# A nanobody against the DUF7661 family protein from Motilibacter

Target, the DUF7661 family protein: MQRLRFDVYGRLRLEVVRDGGQWRVYRLGDGVRRPDPDVVIPPEVTADRVADVLEVEFHELGEPGREVRRI

Starting nanobody (VHH): QVQLVESGGGLVQAGGSLTLSCVASGRTRLIGAMGWFRQAPGKEREFVAAINLLTGSTNYADSVKGRFTISRDDAKNTVYLQMNSLKPEETAVYYCAAAYPTRLDLTEGNVAYWGQGTQVTVSS

Backbone model:
């Protein structure tokens, strides 16, 4: 089971998990994780492209000098 | 964020061949699928061909299967449409289209970026 964690533009953190051939996305905060049903990652997206999908999903939060970073 | 620029359109005789190119620039990591649509005068824009940039899978409209081939050069961020055995009814403006990796099915509603279009004219 592969787990990836991202900092999205310094504004929120996500955990992305590969489970059963599907991607599951959680928001992280206050010591817990909560499912984020609004973020959908197609199963054909490879782990190295997950950050690109997150950039698309959260595009409106982006600005110069900010990025989606794996943490 | 992504710009698409087509080239290769022009005048060709029926039965002839033509290759269109589409160069993507900018944040090309935001592209998960690319392809082509066309619009003939007085008609609605229609799907022609697509390539899924994550899997390499290709898809074609029934009217062009066996005659058109979509391919790519990842190093150049370029997609090609090889058009063989062209028919006069294929006269149209051809548009390059790209979709996000979140929506890999290249339908008109999923297109995130369009090119300016390039005219293809097939004379009889």
């Amino acid at each position: 089971m592969q787990r990836l964690r991202f900092d999205v533009y310094g504004r929120l953190r996500l955990e992305v998990v590969r489970d059963g051939g599907q991607w599951r996305v959680y928001r992280l905060g206050d010591g817990v994780r909560r499912p984020d049903p609004d973020v959908v990652i197609p199963p054909e997206v490879t782990a190295d492209r997950v950050a690109d999908v997150l950039e698309v999903e959260f595009h409106e939060l982006g600005e110069p000098g900010r990025e989606v970073r794996r943490i | 964020q992504v710009q698409l620029v087509e080239s290769g359109g022009g005048l060709v005789q029926a039965g002839g061949s033509l290759t269109l190119s589409c160069v993507a620039s900018g944040r090309t990591r935001l592209i998960g699928a690319m392809g082509w649509f066309r619009q003939a005068p007085g008609k609605e824009r229609e799907f022609v061909a697509a390539i899924n940039l994550l899997t390499g899978s290709t898809n074609y409209a029934d009217s062009v299967k066996g005659r058109f081939t979509i391919s790519r050069d990842d190093a150049k961020n370029t997609v090609y449409l090889q058009m063989n055995s062209l028919k006069p009814e294929e006269t149209a403006v051809y548009y390059c289209a790209a979709a996000y990796p979140t929506r890999l099915d290249l339908t008109e509603g999923n297109v995130a970026y369009w090119g300016q279009g390039t005219q293809v004219t097939v004379s009889s």

The site on the target has two parts. A helical face presents the nonpolar V53 and V56 among the charged R49, D52, E55 and E57, and a neighboring loop carries P42, E44 and V45. In the starting design, the nanobody's CDR1 meets the charged side of the helix, CDR2 lies against the loop, and CDR3 covers the helix valines and reaches to the loop.

Residues are numbered sequentially along each chain, not by an antibody scheme. All structures and outcomes here are computed, and none has been measured. Each design is made from the current lead and compared with it, beginning with the starting nanobody.

## CDR1 and the edges of the site

The CDR1 mutation I31Y is predicted to be damaging. In the starting design, I31 makes a backbone hydrogen bond to target R49, whereas the tyrosine variant cannot be placed on the target with confidence. A large ring may not fit so near the helix, though there are no reliable new contacts to confirm this.

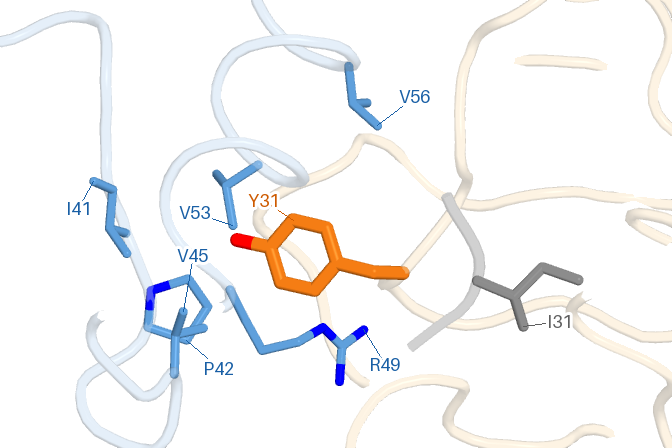
I31Y is shown near target V45, R49 and V53, with the old side chain in gray, the new one in orange and target residues in blue. Here and below, any dashes link polar atoms that lie close in one sampled model; the text goes by what most predictions agree on, which may be fewer bonds.

Together, R29T, L54R and L104V are computed to be unfavorable. They remove the salt bridge from CDR1's R29 to target D52 and replace two leucines on the target loop: CDR2's L54, against E44 and V45, and CDR3's L104, against P42 and E44. No dependable pose results, and any of the three could be responsible.

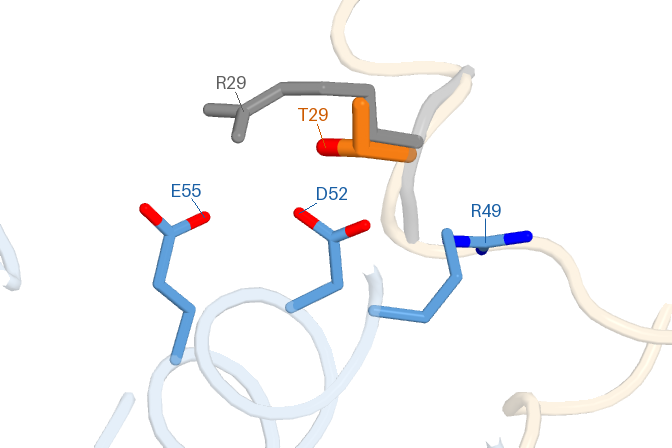
R29T is shown with target R49, D52 and E55, the variant overlaid on the earlier design's pose.

## CDR3 over the helix valines

With T102N in CDR3, the modelled interface improves, and this design becomes the current lead. The threonine rests against target V53, V56 and E57, while the asparagine forms a hydrogen bond to E57. Its amide plausibly suits the acidic end of this patch better. Binder N52 also gains a hydrogen bond to target E44, so part of the benefit may arise in CDR2.

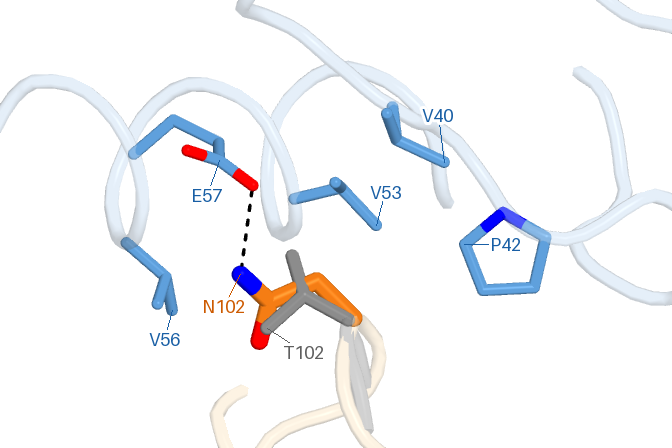
T102N is shown among target P42, V53, V56 and E57.

Combining N52Y, Y100S and P101T is expected to hurt. In the current lead, N52 hydrogen-bonds to target E44, and Y100 and P101 cover target V56 and V53, respectively. The variant has no convincing placement. Small polar side chains are probably poor partners for the valines, but the change at binder position 52 could matter as much.

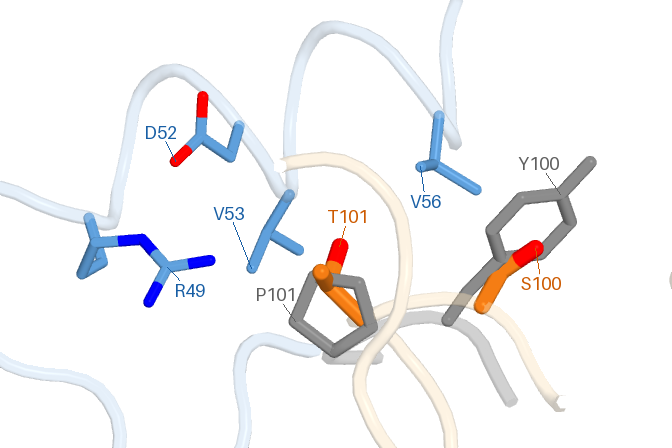
P101T and Y100S are shown beside target R49, D52, V53 and V56.

## The CDR1 and CDR2 flanks

A design carrying R27Y, I31V and Y100I is predicted to diminish binding sharply. It gives up the salt bridge between R27 and target E55, shortens I31, which by now only grazes target R49, and takes the aromatic ring off target V56. Losing a positive charge beside an acidic helix is one possible cause, but the pose is uncertain and the mutations cannot be separated.

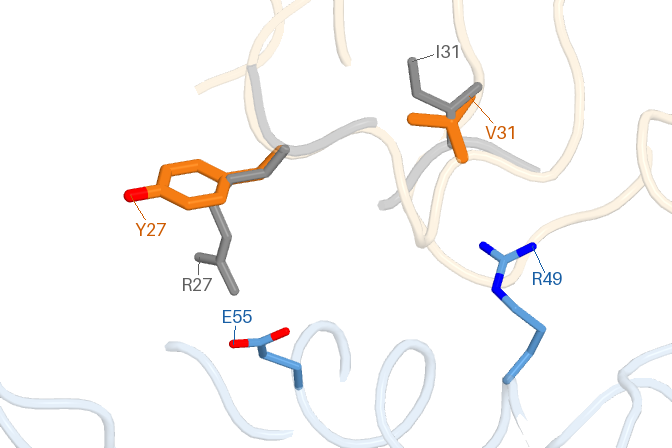
R27Y and I31V are shown with target R49 and E55, the variant superimposed on the earlier design's pose.

The modelled interface deteriorates with L54V in CDR2. Leucine sits against target E44 and V45, while valine only brushes these residues, T46 and R49. The hydrogen bond from binder N52 to target E44 also disappears, and a new contact between binder P101 and target D52 does not compensate. Valine seems too short to fill this space.

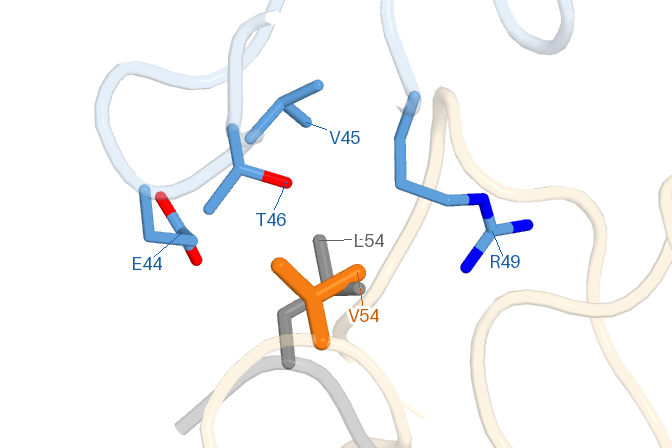
L54V is shown next to target E44, V45, T46 and R49.

L30P, in CDR1, is computed to be strongly unfavorable. The leucine has only glancing contact with target D52, E55 and V56, yet the proline variant yields no trustworthy pose. Such light contacts do not explain so large an effect. Proline restricts the backbone and lacks an amide hydrogen, so it may distort CDR1.

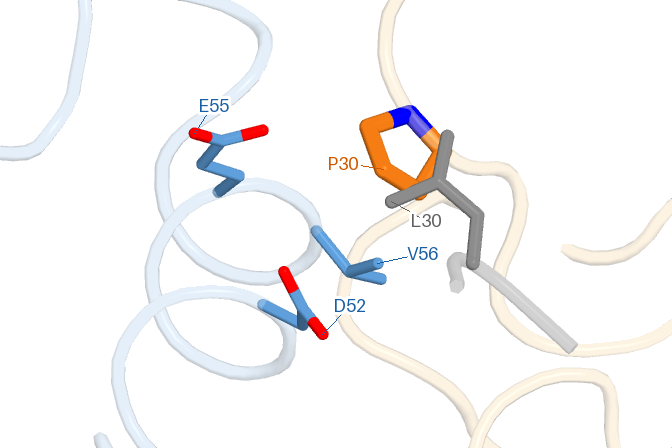
L30P is shown with target D52, E55 and V56.

## CDR3 from the helix center to the target loop

P101I is predicted to boost binding greatly, and it joins T102N in the current lead. Where proline contacts target V53, isoleucine lies against R49, D52 and V53. Its branched side chain appears to fill the space between the valine and the carbon portions of the charged residues. Binder L30 also settles against target D52, E55 and V56, suggesting a closer fit for CDR1 as well.

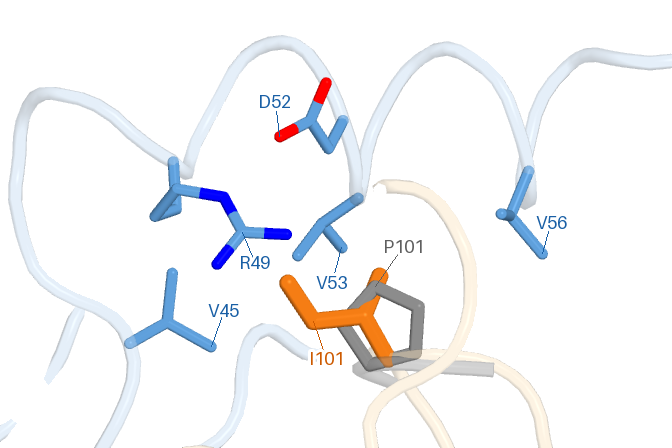
P101I is shown among target V45, R49, D52, V53 and V56.

The combination of R27S, Y100L and L104P is predicted to be advantageous, and all three pass into the current lead. S27 has no stable target contact, so this position's salt bridge to target E55 is lost. L100 still covers target V56, P104 keeps target P42 but leaves E44, and binder N102 gains packing against target E57. CDR3 may be seated better, although no single mutation can take the credit.

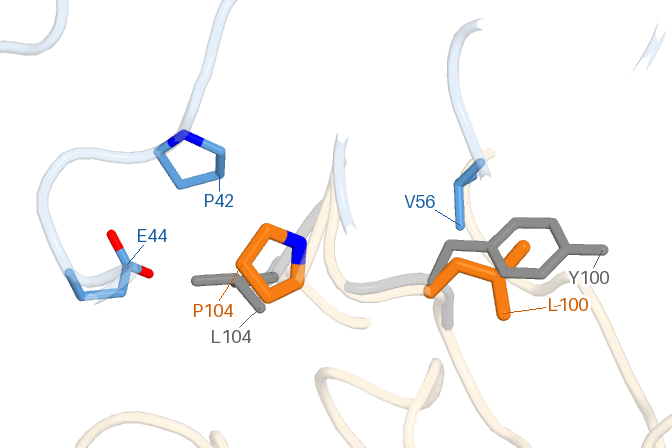
L104P and Y100L are shown with target P42, E44 and V56.

I101F is expected to hurt badly. The isoleucine fits against target R49, D52 and V53, and with phenylalanine the nanobody has no reliable position on the target. Both side chains are hydrophobic, so the likely problem is the size and shape of the rigid ring.

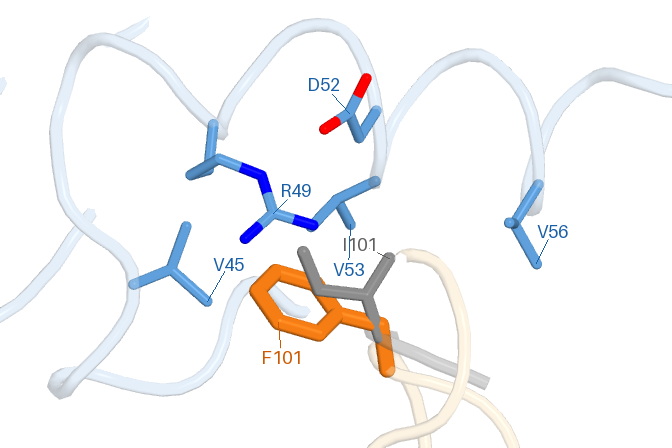
I101F is shown near target R49, D52, V53 and V56.

## The acidic residues along the helix

Introducing R29V, N52G and N102Y is computed to be highly unfavorable. In the current lead, R29 forms salt bridges with target D52 and E55, N52 hydrogen-bonds to target E44, and N102 hydrogen-bonds to target E57 while touching V56 and E57. Replacing these partners of acidic residues all at once may be why no credible complex emerges.

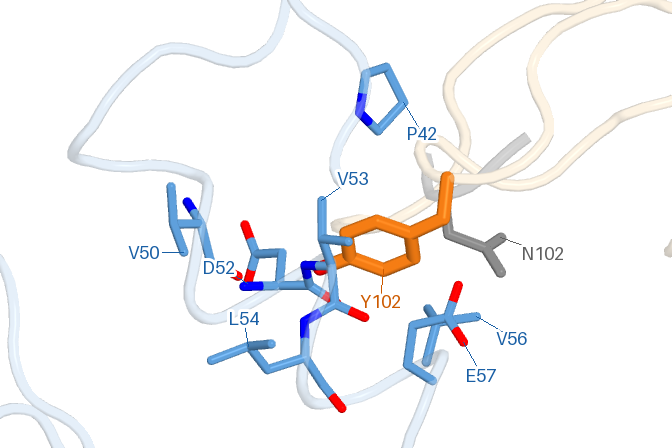
N102Y is shown near target V53, V56 and E57, the variant overlaid on the earlier design's pose.

R29S, N102G and P104S together are predicted to be severely damaging. Serine is too short to copy the arginine's reach to target D52 and E55, glycine has no side chain to offer target E57, and the proline ring against target P42 is gone. The pose is again uncertain, so a combined loss of packing and polar contacts is only an inference.

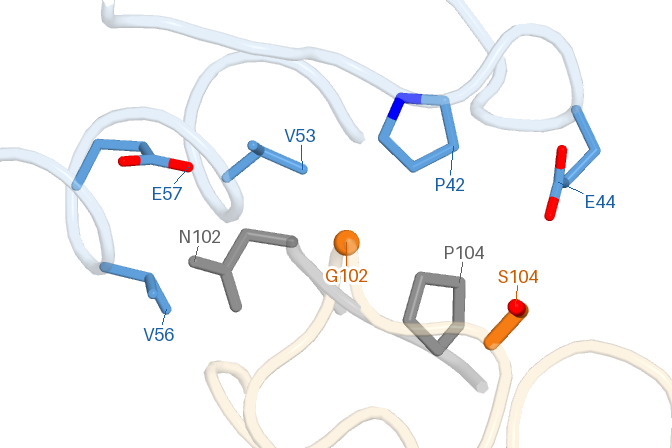
N102G and P104S are shown with target P42, E44, V53, V56 and E57.

With R29P, L30F and L54T, the modelled interface deteriorates markedly. P29 keeps the backbone hydrogen bond to target R49 but loses the arginine's salt bridges and its packing against target D52. F30 and T54 touch the same target residues as the leucines they replace, while binder I101 loses contact with target D52. Poorer coverage of that aspartate may contribute, even though much of the footprint survives.

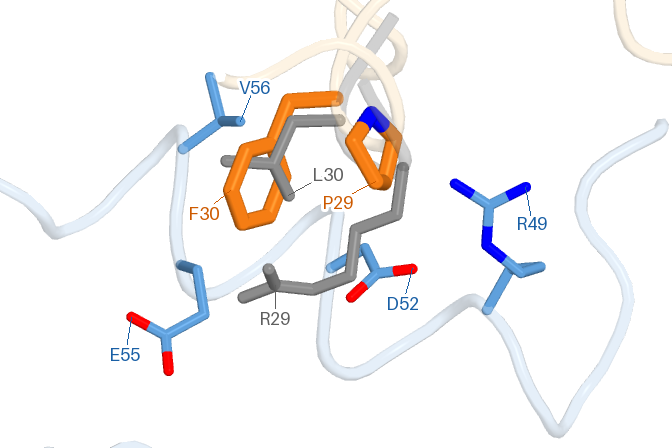
L30F and R29P are shown beside target R49, D52, E55 and V56.

A design with R29G, I101A and N102E is predicted to diminish binding greatly. It removes the salt bridges to target D52 and E55, trims the side chain that lies against target R49, D52 and V53, and puts an acid where asparagine bonds to target E57. Lost packing and charge repulsion are both plausible, but there is no firm pose in which to check either.

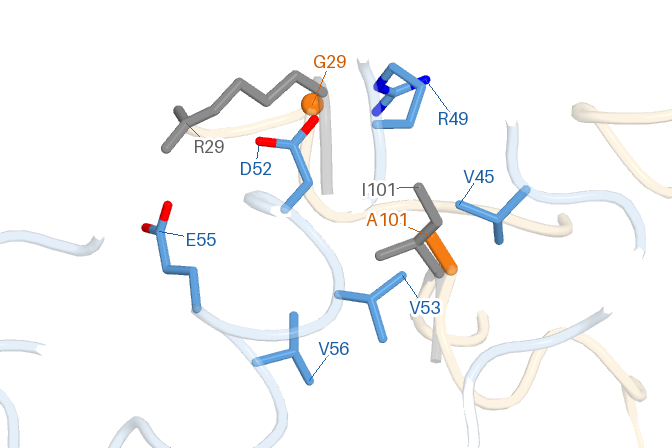
R29G and I101A are shown with target R49, D52, V53 and E55, the variant superimposed on the earlier design's pose.

The set L30V, L54Y and N102R is expected to hurt considerably. The current lead has L30 on the target helix, L54 on target E44 and N102 on target V56 and E57, and the variant cannot be confidently placed. Arginine might seem a natural partner for the glutamate, but either it fits poorly or the other mutations outweigh any attraction.

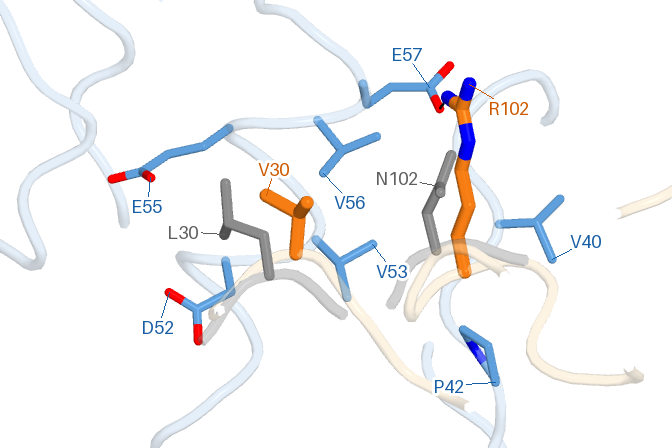
N102R and L30V are shown with target D52, V53, E55, V56 and E57.

## Around target R49

R29Y is predicted to be tolerated, with no clear gain or loss, so the current lead keeps its arginine. Tyrosine preserves the backbone hydrogen bond to target R49, lies against target D52 and E55, and hydrogen-bonds to E55. These contacts apparently make up for the salt bridges, which suggests that a positive charge is not essential here.

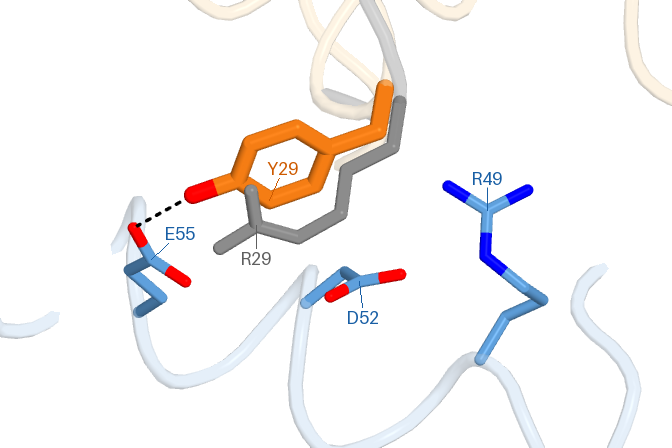
R29Y is shown next to target R49, D52 and E55.

L54K is computed to be very unfavorable. The leucine rests on target E44, but the lysine ends up near the positive charge of target R49 instead of pairing with the glutamate. Binder I101 also loses its contact with R49. Repulsion probably disturbs the neighboring packing, a reminder that a mostly acidic site can still be locally hostile to a basic residue.

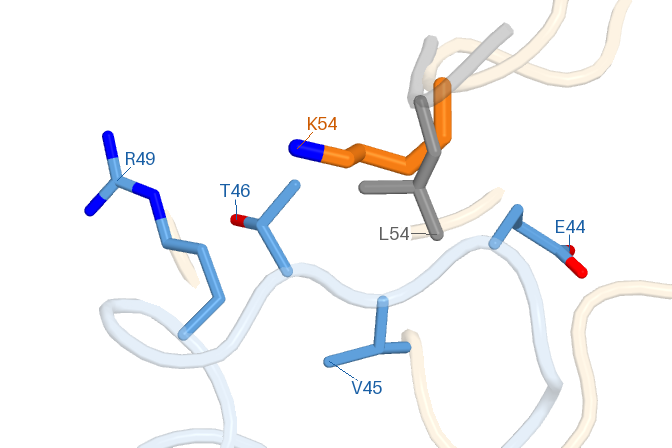
L54K is shown with target E44, V45, T46 and R49.

I101Y is predicted to be highly damaging. The isoleucine's fit against target R49, D52 and V53 gives way to a complex with no well-defined arrangement. Tyrosine thus behaves like phenylalanine, supporting the inference that this space accepts a branched aliphatic side chain but is too tight for an aromatic ring.

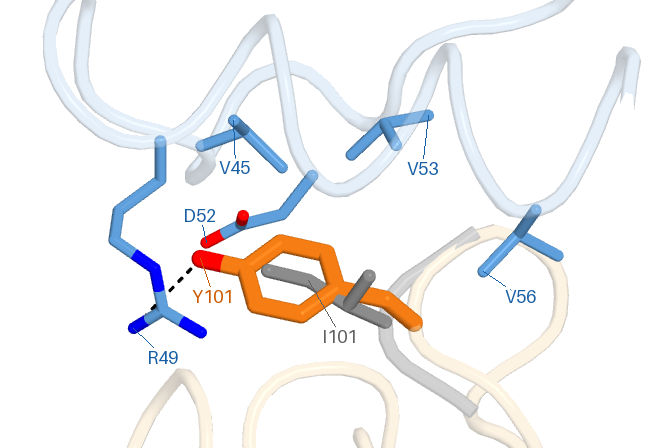
I101Y is shown among target V45, R49, D52, V53 and V56.

## The whole interface

The best design overall carries R27S, Y100L, P101I, T102N and L104P. It is computed to be far more favorable than the starting nanobody, and its interface is predicted with confidence.

Final nanobody: QVQLVESGGGLVQAGGSLTLSCVASGSTRLIGAMGWFRQAPGKEREFVAAINLLTGSTNYADSVKGRFTISRDDAKNTVYLQMNSLKPEETAVYYCAAALINRPDLTEGNVAYWGQGTQVTVSS

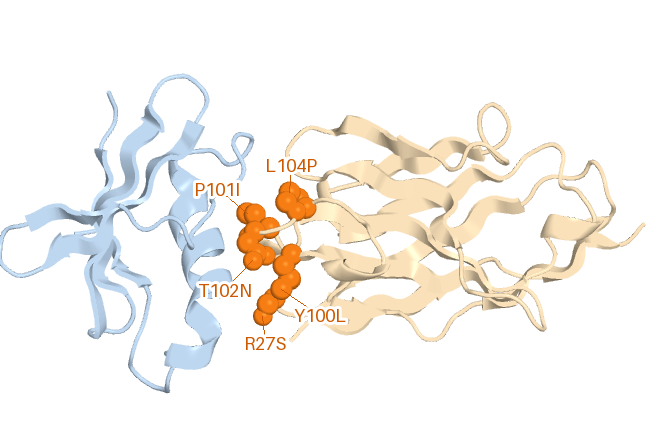
The final complex is shown with the target in pale blue, the binder in pale orange and the side chains that differ from the start as orange spheres.

The predictions favor a binder that covers the target helix with aliphatic side chains and meets its acids with hydrogen bond donors. The clearest preferences are in CDR3: isoleucine at 101, against target R49, D52 and V53, and asparagine at 102, bonded to target E57. Leucine at 100 on target V56 and proline at 104 on target P42 also fit, though their support comes from a combined change.

In CDR1, the models favor leucine at 30 along the helix and a long side chain at 29, arginine or tyrosine, that can engage target D52 and E55. The salt bridge from binder position 27 appears dispensable. In CDR2, N52, L54 and T55 gather around target E44, with leucine preferred at 54.

The predictions argue against aromatic rings at binder position 101, tyrosine at 31 and proline at 30. At binder position 54, they disfavor both the shorter valine and a positive charge that approaches target R49.